# Shaping a helical minibinder against YtwF

The target is YtwF, a putative sulfurtransferase. The site is a mostly helical surface that mixes hydrophobic, polar and charged side chains.

Target sequence: MKTVSINKNRLFLQHIIYTMADLSQQEWEEQLEKDSNAVILDVRTEEEVEEGIIPNSINIDIYKGQEFVEELEKLDKTKNYYVYCRSGARSGQACAIMKNLGFDKAFNLQGGFMNWEGETA

Starting binder, 65 residues: DKELVLLIAMYESFKDDTKSLLDDIEEGKGPSREEIRRRVDTIRKAEEVFMRDFKKYVKEQLAKQ

Here is the predicted structure of the unmutated complex.
């Protein structure tokens, strides 16, 4: 993202997005495998979850709006979140929301579940 | 303002889903007619939730005057 805004709120949002790096599938999977403090978070719809998941995922649908935030607030913010959706777009937004809510580490799966070549459940 | 951040994120999300669907159709790799319907339904439902939360937010802002 290259666009810079003089609005303080826009600059803050751009900073959050910039510091929450998208990880390639390889980086995401390798980091997750070594991470003893990891939680896999699926932000897709229930219908999408029924089609398959990355094993051990918990699911909180970002499209539930305020309920999504309420469910995030119940989570342990000291853990490291490995976040995915179908394509990586929704989960990128989810990572930005999580950072704003005080989660220290949220890692987006670039390419999403649709390009996932690892194990599924 | 965390409510505003959520509203922006939701808007960006269903906008991105719409663009992704159109791109997939133009590339000719599917999706099937049923998948298109399902993804459109998801986008419509997300817009409804966004509007519900946005109206609540606006109502709250006006009440502060």
């Amino acid at each position: 993202m290259k666009t810079v805004s003089i609005n303080k709120n826009r600059l803050f949002l751009q900073h959050i997005i910039y510091t929450m790096a998208d990880l390639s599938q390889q980086e995401w999977e390798e980091q997750l495998e070594k991470d003893s403090n990891a939680v896999i978070l699926d932000v897709r719809t229930e219908e999408e979850v029924e089609e398959g998941i990355i094993p051990n995922s918990i699911n909180i649908d970002i499209y539930k709006g305020q309920e999504f935030v309420e469910e995030l607030e119940k989570l342990d913010k000291t853990k490291n979140y490995y976040v995915y959706c179908r394509s990586g777009a929704r989960s990128g937004q989810a990572c930005a929301i999580m950072k704003n809510l005080g989660f220290d580490k949220a890692f987006n799966l670039q390419g999403g579940f649709m390009n996932w070549e690892g194990e599924t459940a | 303002d965390k409510e505003l951040v959520l509203l922006i994120a939701m808007y960006e999300s269903f906008k991105d889903d719409t663009k992704s669907l159109l791109d997939d159709i133009e590339e000719g790799k599917g999706p099937s007619r049923e998948e298109i319907r399902r993804r459109v339904d998801t986008i419509r439902k997300a817009e409804e939730v966004f509007m519900r939360d946005f109206k609540k937010y606006v109502k709250e802002q006006l009440a502060k005057q």

All structures here, and all judgments of whether a mutation strengthens, weakens or maintains binding, come from computation rather than measurement.

At the start, the binder's first helix runs from the target's Leu101 and Ile97, past Tyr63, to Arg90 and Arg86. Its second helix also meets target Tyr63 and continues toward Lys64 and Gln66. Each mutant is made from, and compared with, the best design so far.

## Around the target's Tyr63 and Lys64

What happens if we change methionine 10 to arginine and alanine 46 to isoleucine, one in each binder helix? The pair is predicted to be deleterious. Both original residues rest against target Tyr63, with Met10 also meeting target Gly65, and the mutant cannot be placed reliably. A buried charge or excess bulk could be responsible, but we cannot separate the two. Neither mutation is kept.

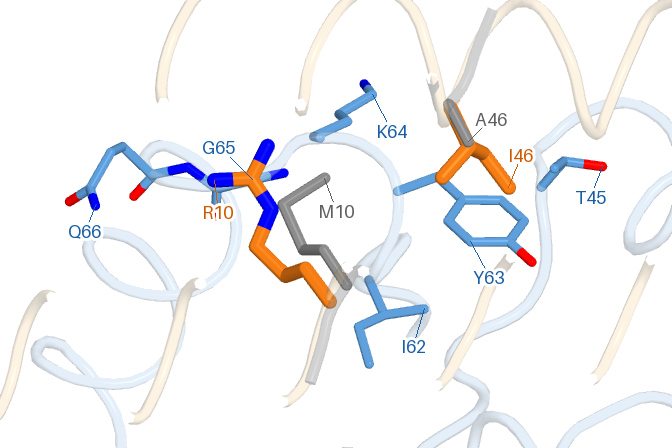
Methionine 10 to arginine and alanine 46 to isoleucine are overlaid on the earlier pose near Tyr63 and Gly65, with old side chains gray, new ones orange and target residues blue. These views use one predicted model apiece and draw its polar contacts as dashes; the discussion ignores those that don't recur across predictions.

How about phenylalanine 14 to isoleucine, in the first helix? This is predicted to be beneficial, and it is carried forward. Both side chains lie against target Tyr63, so the partner is unchanged. Perhaps the smaller, branched hydrocarbon fits beside that ring more easily than a second ring does.

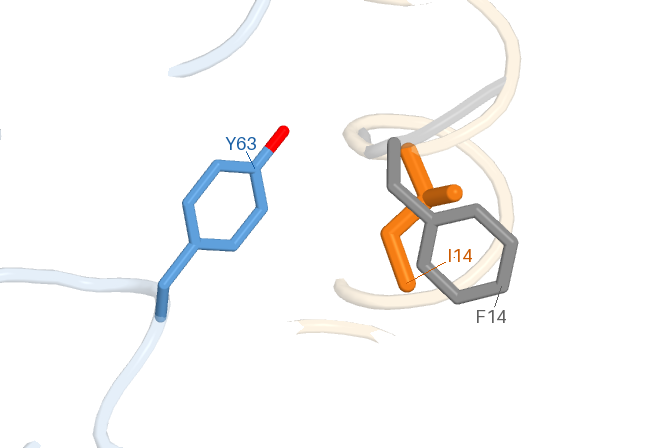
Phenylalanine 14 to isoleucine is shown beside target Tyr63.

Does changing arginine 52 to lysine, in the second helix, matter? The predicted effect is neutral, so arginine stays. It only grazes target Lys64 and Gln66, and lysine finds no lasting partner. With the charge preserved, there is probably little to lose.

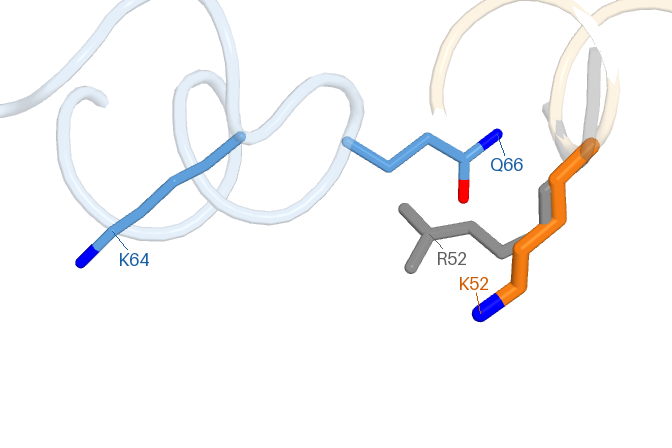
Arginine 52 to lysine is shown near target Lys64 and Gln66.

## The patch at the target's Gln93 and Ile97

What would you expect from alanine 9 to valine, in the first helix? It is predicted to be strongly deleterious. Valine touches target Gln93 and Ile97 as alanine does, but binder Lys2, Val5 and Ile14 lose their packing against target Leu101, Asn100 and Tyr63, respectively. Losses on both sides suggest that the added bulk props the helix away from the surface.

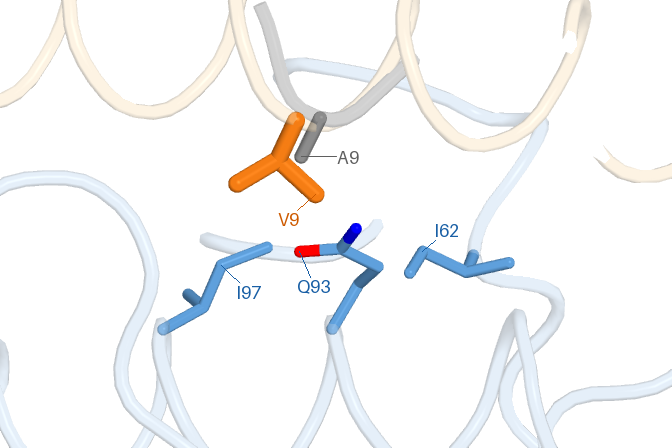
Alanine 9 to valine is shown with target Ile62, Gln93 and Ile97.

And one turn along, glutamate 12 to asparagine? The prediction is beneficial, and Asn12 joins the best design so far. Either residue sits against target Gln93. A shorter, uncharged amide may suit that neighbor, though the contacts alone do not explain the gain.

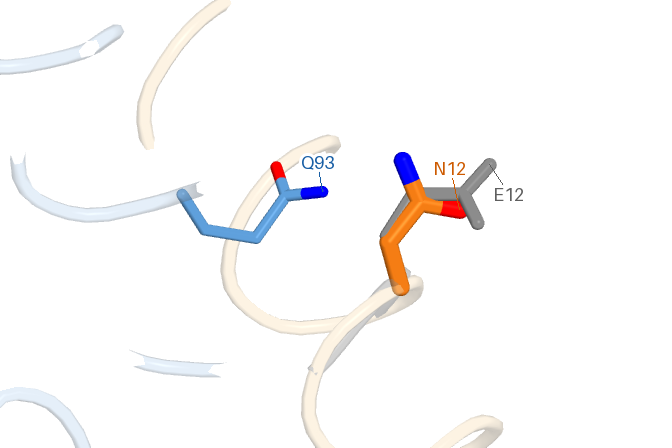
Glutamate 12 to asparagine is shown beside target Gln93.

## Along the binder's second helix

Suppose we change aspartate 53 to lysine: what follows? A strongly deleterious effect is predicted. Aspartate hydrogen-bonds to the backbone of target Gln66, whereas lysine holds no steady contact and the binder sits differently. Lysine's side chain cannot accept a hydrogen bond, so the mutation plausibly removes an anchor.

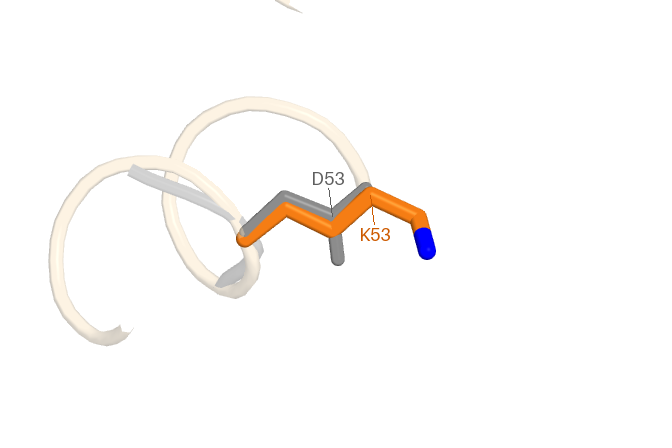
Aspartate 53 to lysine is shown with the old binder laid onto the new pose.

How does arginine 39 to tryptophan fare? It is predicted to be highly deleterious. Arginine sits near target Arg86, a seemingly awkward meeting of positive charges, while tryptophan packs against target Glu48 and Arg86. Elsewhere, binder Asp17 gains packing with target Arg90, and binder Val5 loses target Ile97. New contacts need not add up to a better design.

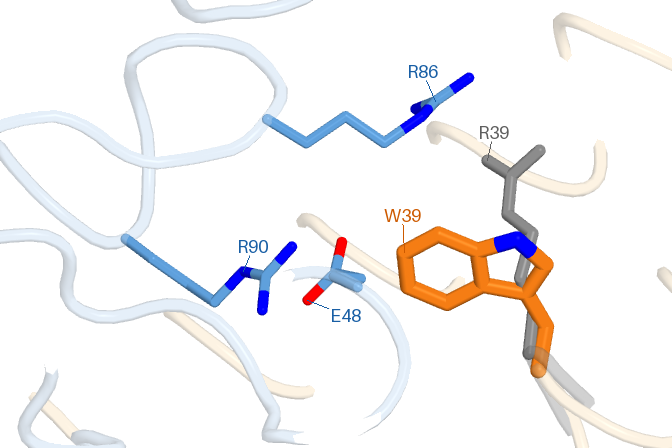
Arginine 39 to tryptophan is shown among target Glu48, Arg86 and Arg90.

What about a slimmer, flexible side chain there, arginine 39 to methionine? This too is predicted to be strongly deleterious. Methionine scarcely reaches target Glu48, and binder Val5 again parts from target Ile97. Both replacements remove a positive charge, which may matter more than their size.

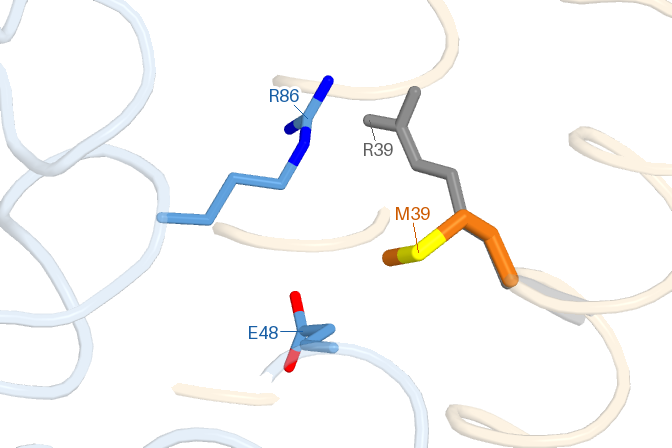
Arginine 39 to methionine is shown near target Glu48 and Arg86.

What does alanine 46 to phenylalanine do? The mutation is predicted to be severely deleterious. Alanine nestles against target Tyr63, and with phenylalanine no dependable binding arrangement emerges. Limited room is a reasonable inference, and it fits the earlier double mutant carrying isoleucine here.

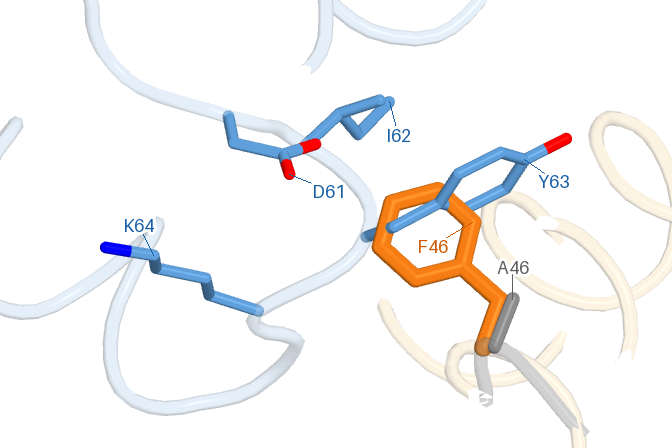
Alanine 46 to phenylalanine is overlaid on the earlier pose beside target Ile62, Tyr63 and Lys64.

## Between the target's Arg86 and Lys64

Back on the first helix, what comes of serine 20 to glutamine? It is predicted to be neutral, and serine remains. Serine's hydrogen bond to target Arg86 gives way to a glancing touch, which suggests that this bond contributes little.

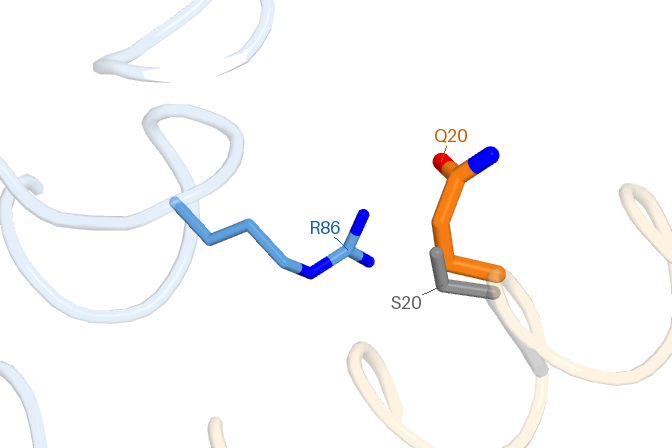
Serine 20 to glutamine is shown beside target Arg86.

Where would you rank valine 49 to methionine, in the second helix? The predicted effect is deleterious. Both residues lean on target Lys64. Binder Ile14 gains a backbone hydrogen bond with target Tyr63, and binder Arg38 meets target Glu47, but binder Leu6 and Met10 lose packing with target Gln66 and Tyr63, respectively. The losses seem to outweigh the gains.

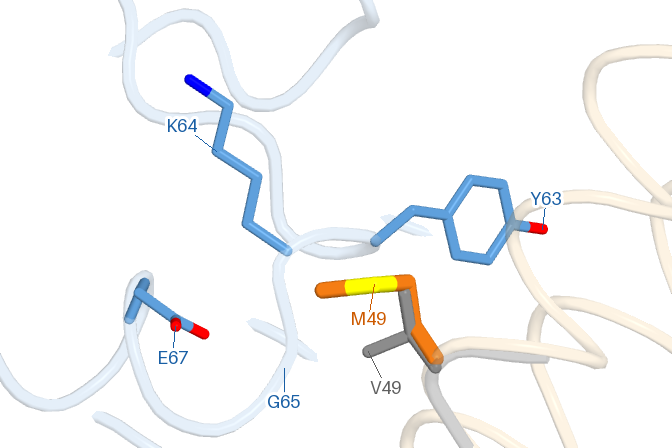
Valine 49 to methionine is shown with target Tyr63, Lys64, Gly65 and Glu67.

And two turns earlier, threonine 42 to methionine? This mutation is predicted to be beneficial and is retained. Threonine touches only Tyr63 on the target, whereas methionine also reaches Thr45 and Arg90. Binder Ile14 gains a backbone hydrogen bond with target Tyr63 as well. The long, flexible side chain probably fills space that threonine leaves open.

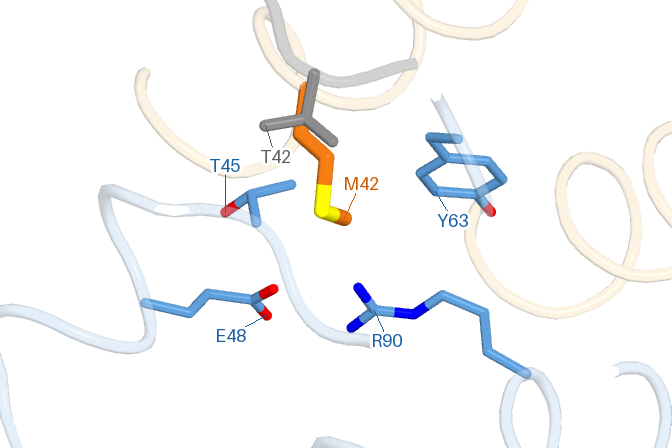
Threonine 42 to methionine is shown among target Thr45, Glu48, Tyr63 and Arg90.

With binder Met42 in place, what of arginine 39 to glutamine? The prediction is strongly deleterious. Glutamine removes the like-charge pairing with target Arg86 and only brushes that residue. Aromatic, flexible and polar replacements have now all fared badly. Arginine's charge may complement nearby target Glu48, but no direct contact establishes that.

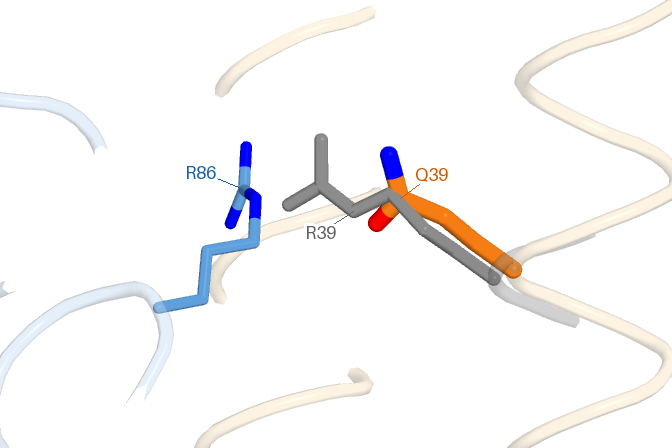
Arginine 39 to glutamine is shown near target Arg86.

## Along the binder's first helix

What if we reverse a charge near the amino terminus, lysine 2 to glutamate? This is predicted to be highly deleterious. Lysine lies against target Leu101, while the mutant has no trustworthy placement. Target Glu73 is close by, so charge repulsion is a plausible cause.

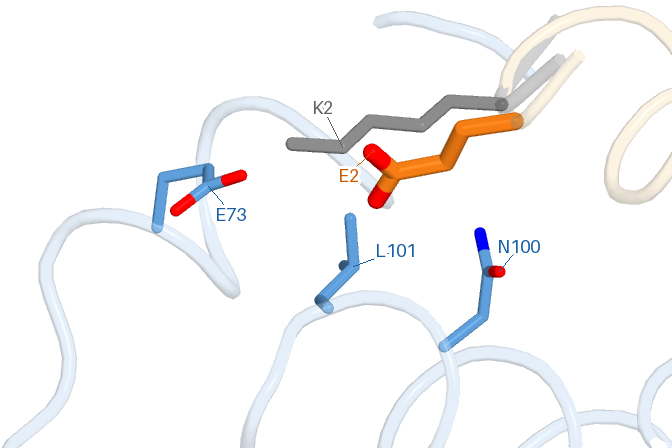
Lysine 2 to glutamate is overlaid on the earlier pose near target Glu73, Asn100 and Leu101.

How do glutamate 3 to methionine and aspartate 24 to glutamate, at opposite ends of the helix, behave together? They are predicted to be beneficial, and both are carried forward. Met3 settles against target Gln66, which glutamate hardly touches, and Glu24 preserves the salt bridge to target Arg86. Binder Lys56 also gains a hydrogen bond to target Gln66. Closer engagement there may help, but neither mutation can take the credit alone.

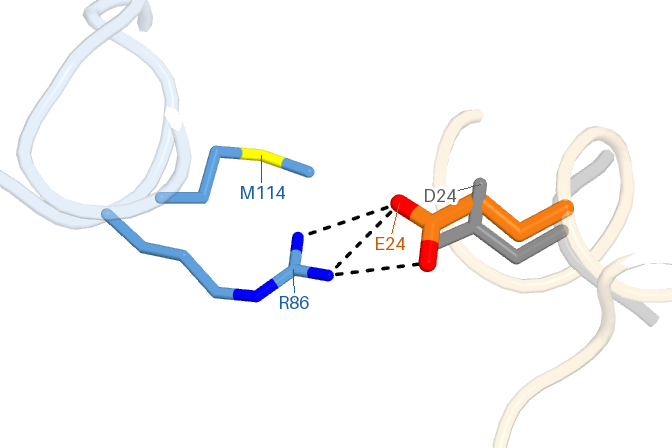
Aspartate 24 to glutamate is shown with target Arg86 and Met114.

In mid-helix, what follows from aspartate 16 to leucine? A neutral effect is predicted, so aspartate stays. Both residues contact target Ala89. Binder Asn12 gains a hydrogen bond to target Gln93 while binder Ala9 loses its packing there, changes that may cancel.

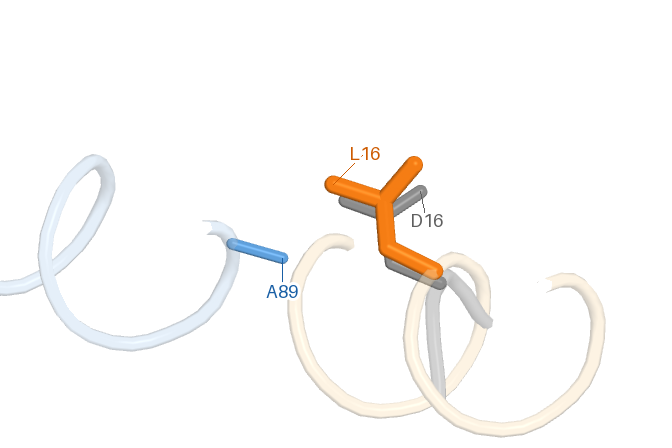
Aspartate 16 to leucine is shown beside target Ala89.

What about methionine 3 to phenylalanine together with aspartate 17 to glutamate? The combination is predicted to be strongly deleterious. Phe3 still meets target Gln66, and binder Leu6 and Lys56 gain packing there. However, Asp17's hydrogen bond to target Tyr63 and salt bridge to target Arg90 dwindle to faint contacts with glutamate. Binder Ile14 also loses target Tyr63, and binder Asp16 loses target Ala89. The longer acid may upset this network, although the paired mutations leave the cause uncertain.

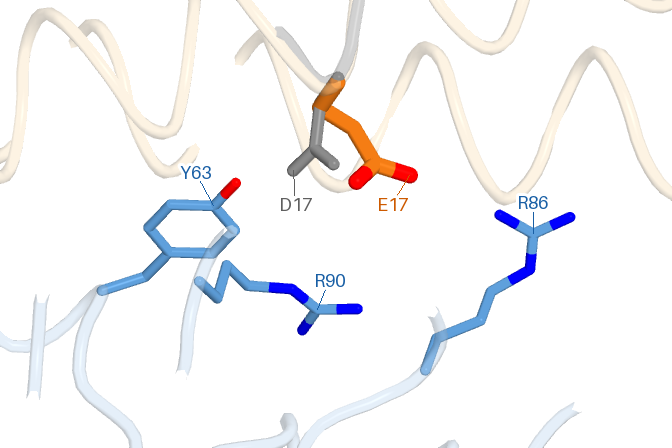
Aspartate 17 to glutamate is shown near target Tyr63, Arg86 and Arg90, with the old binder laid onto the new pose.

## The whole interface

The best design overall carries Met3, Asn12, Ile14, Glu24 and Met42. It is predicted to bind far better than the start, with a confidently modelled interface.

Its sequence: DKMLVLLIAMYNSIKDDTKSLLDEIEEGKGPSREEIRRRVDMIRKAEEVFMRDFKKYVKEQLAKQ

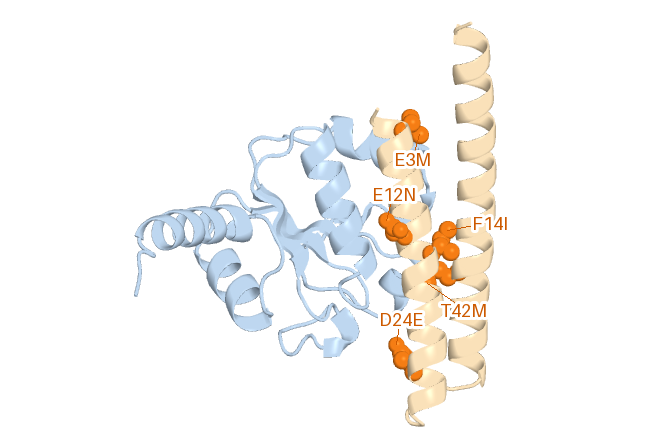
The final complex is shown with the target pale blue, the binder pale orange and side chains that differ from the start as orange spheres.

So what does this target want? The predictions favor surrounding its Tyr63 with nonpolar binder residues of suitable size: Met10, a compact Ile14, a long Met42 and a small Ala46. Facing target Gln93, they favor a small Ala9 and an uncharged Asn12.

They also favor keeping the binder's short acids, Asp17 for target Tyr63 and Arg90, and Asp53 for the backbone of target Gln66. Positive charge is preferred at binder Arg39 and at Lys2, which pairs with target Glu73 in the final model. Binder Met3 and Glu24 are supported only as a pair, while positions 16, 20 and 52 tolerate the substitutions tried.

What the predictions discourage is extra bulk at binder positions 9, 46 and 49, reversed charges at 2 and 53, and replacing Arg39 merely because it sits near another arginine.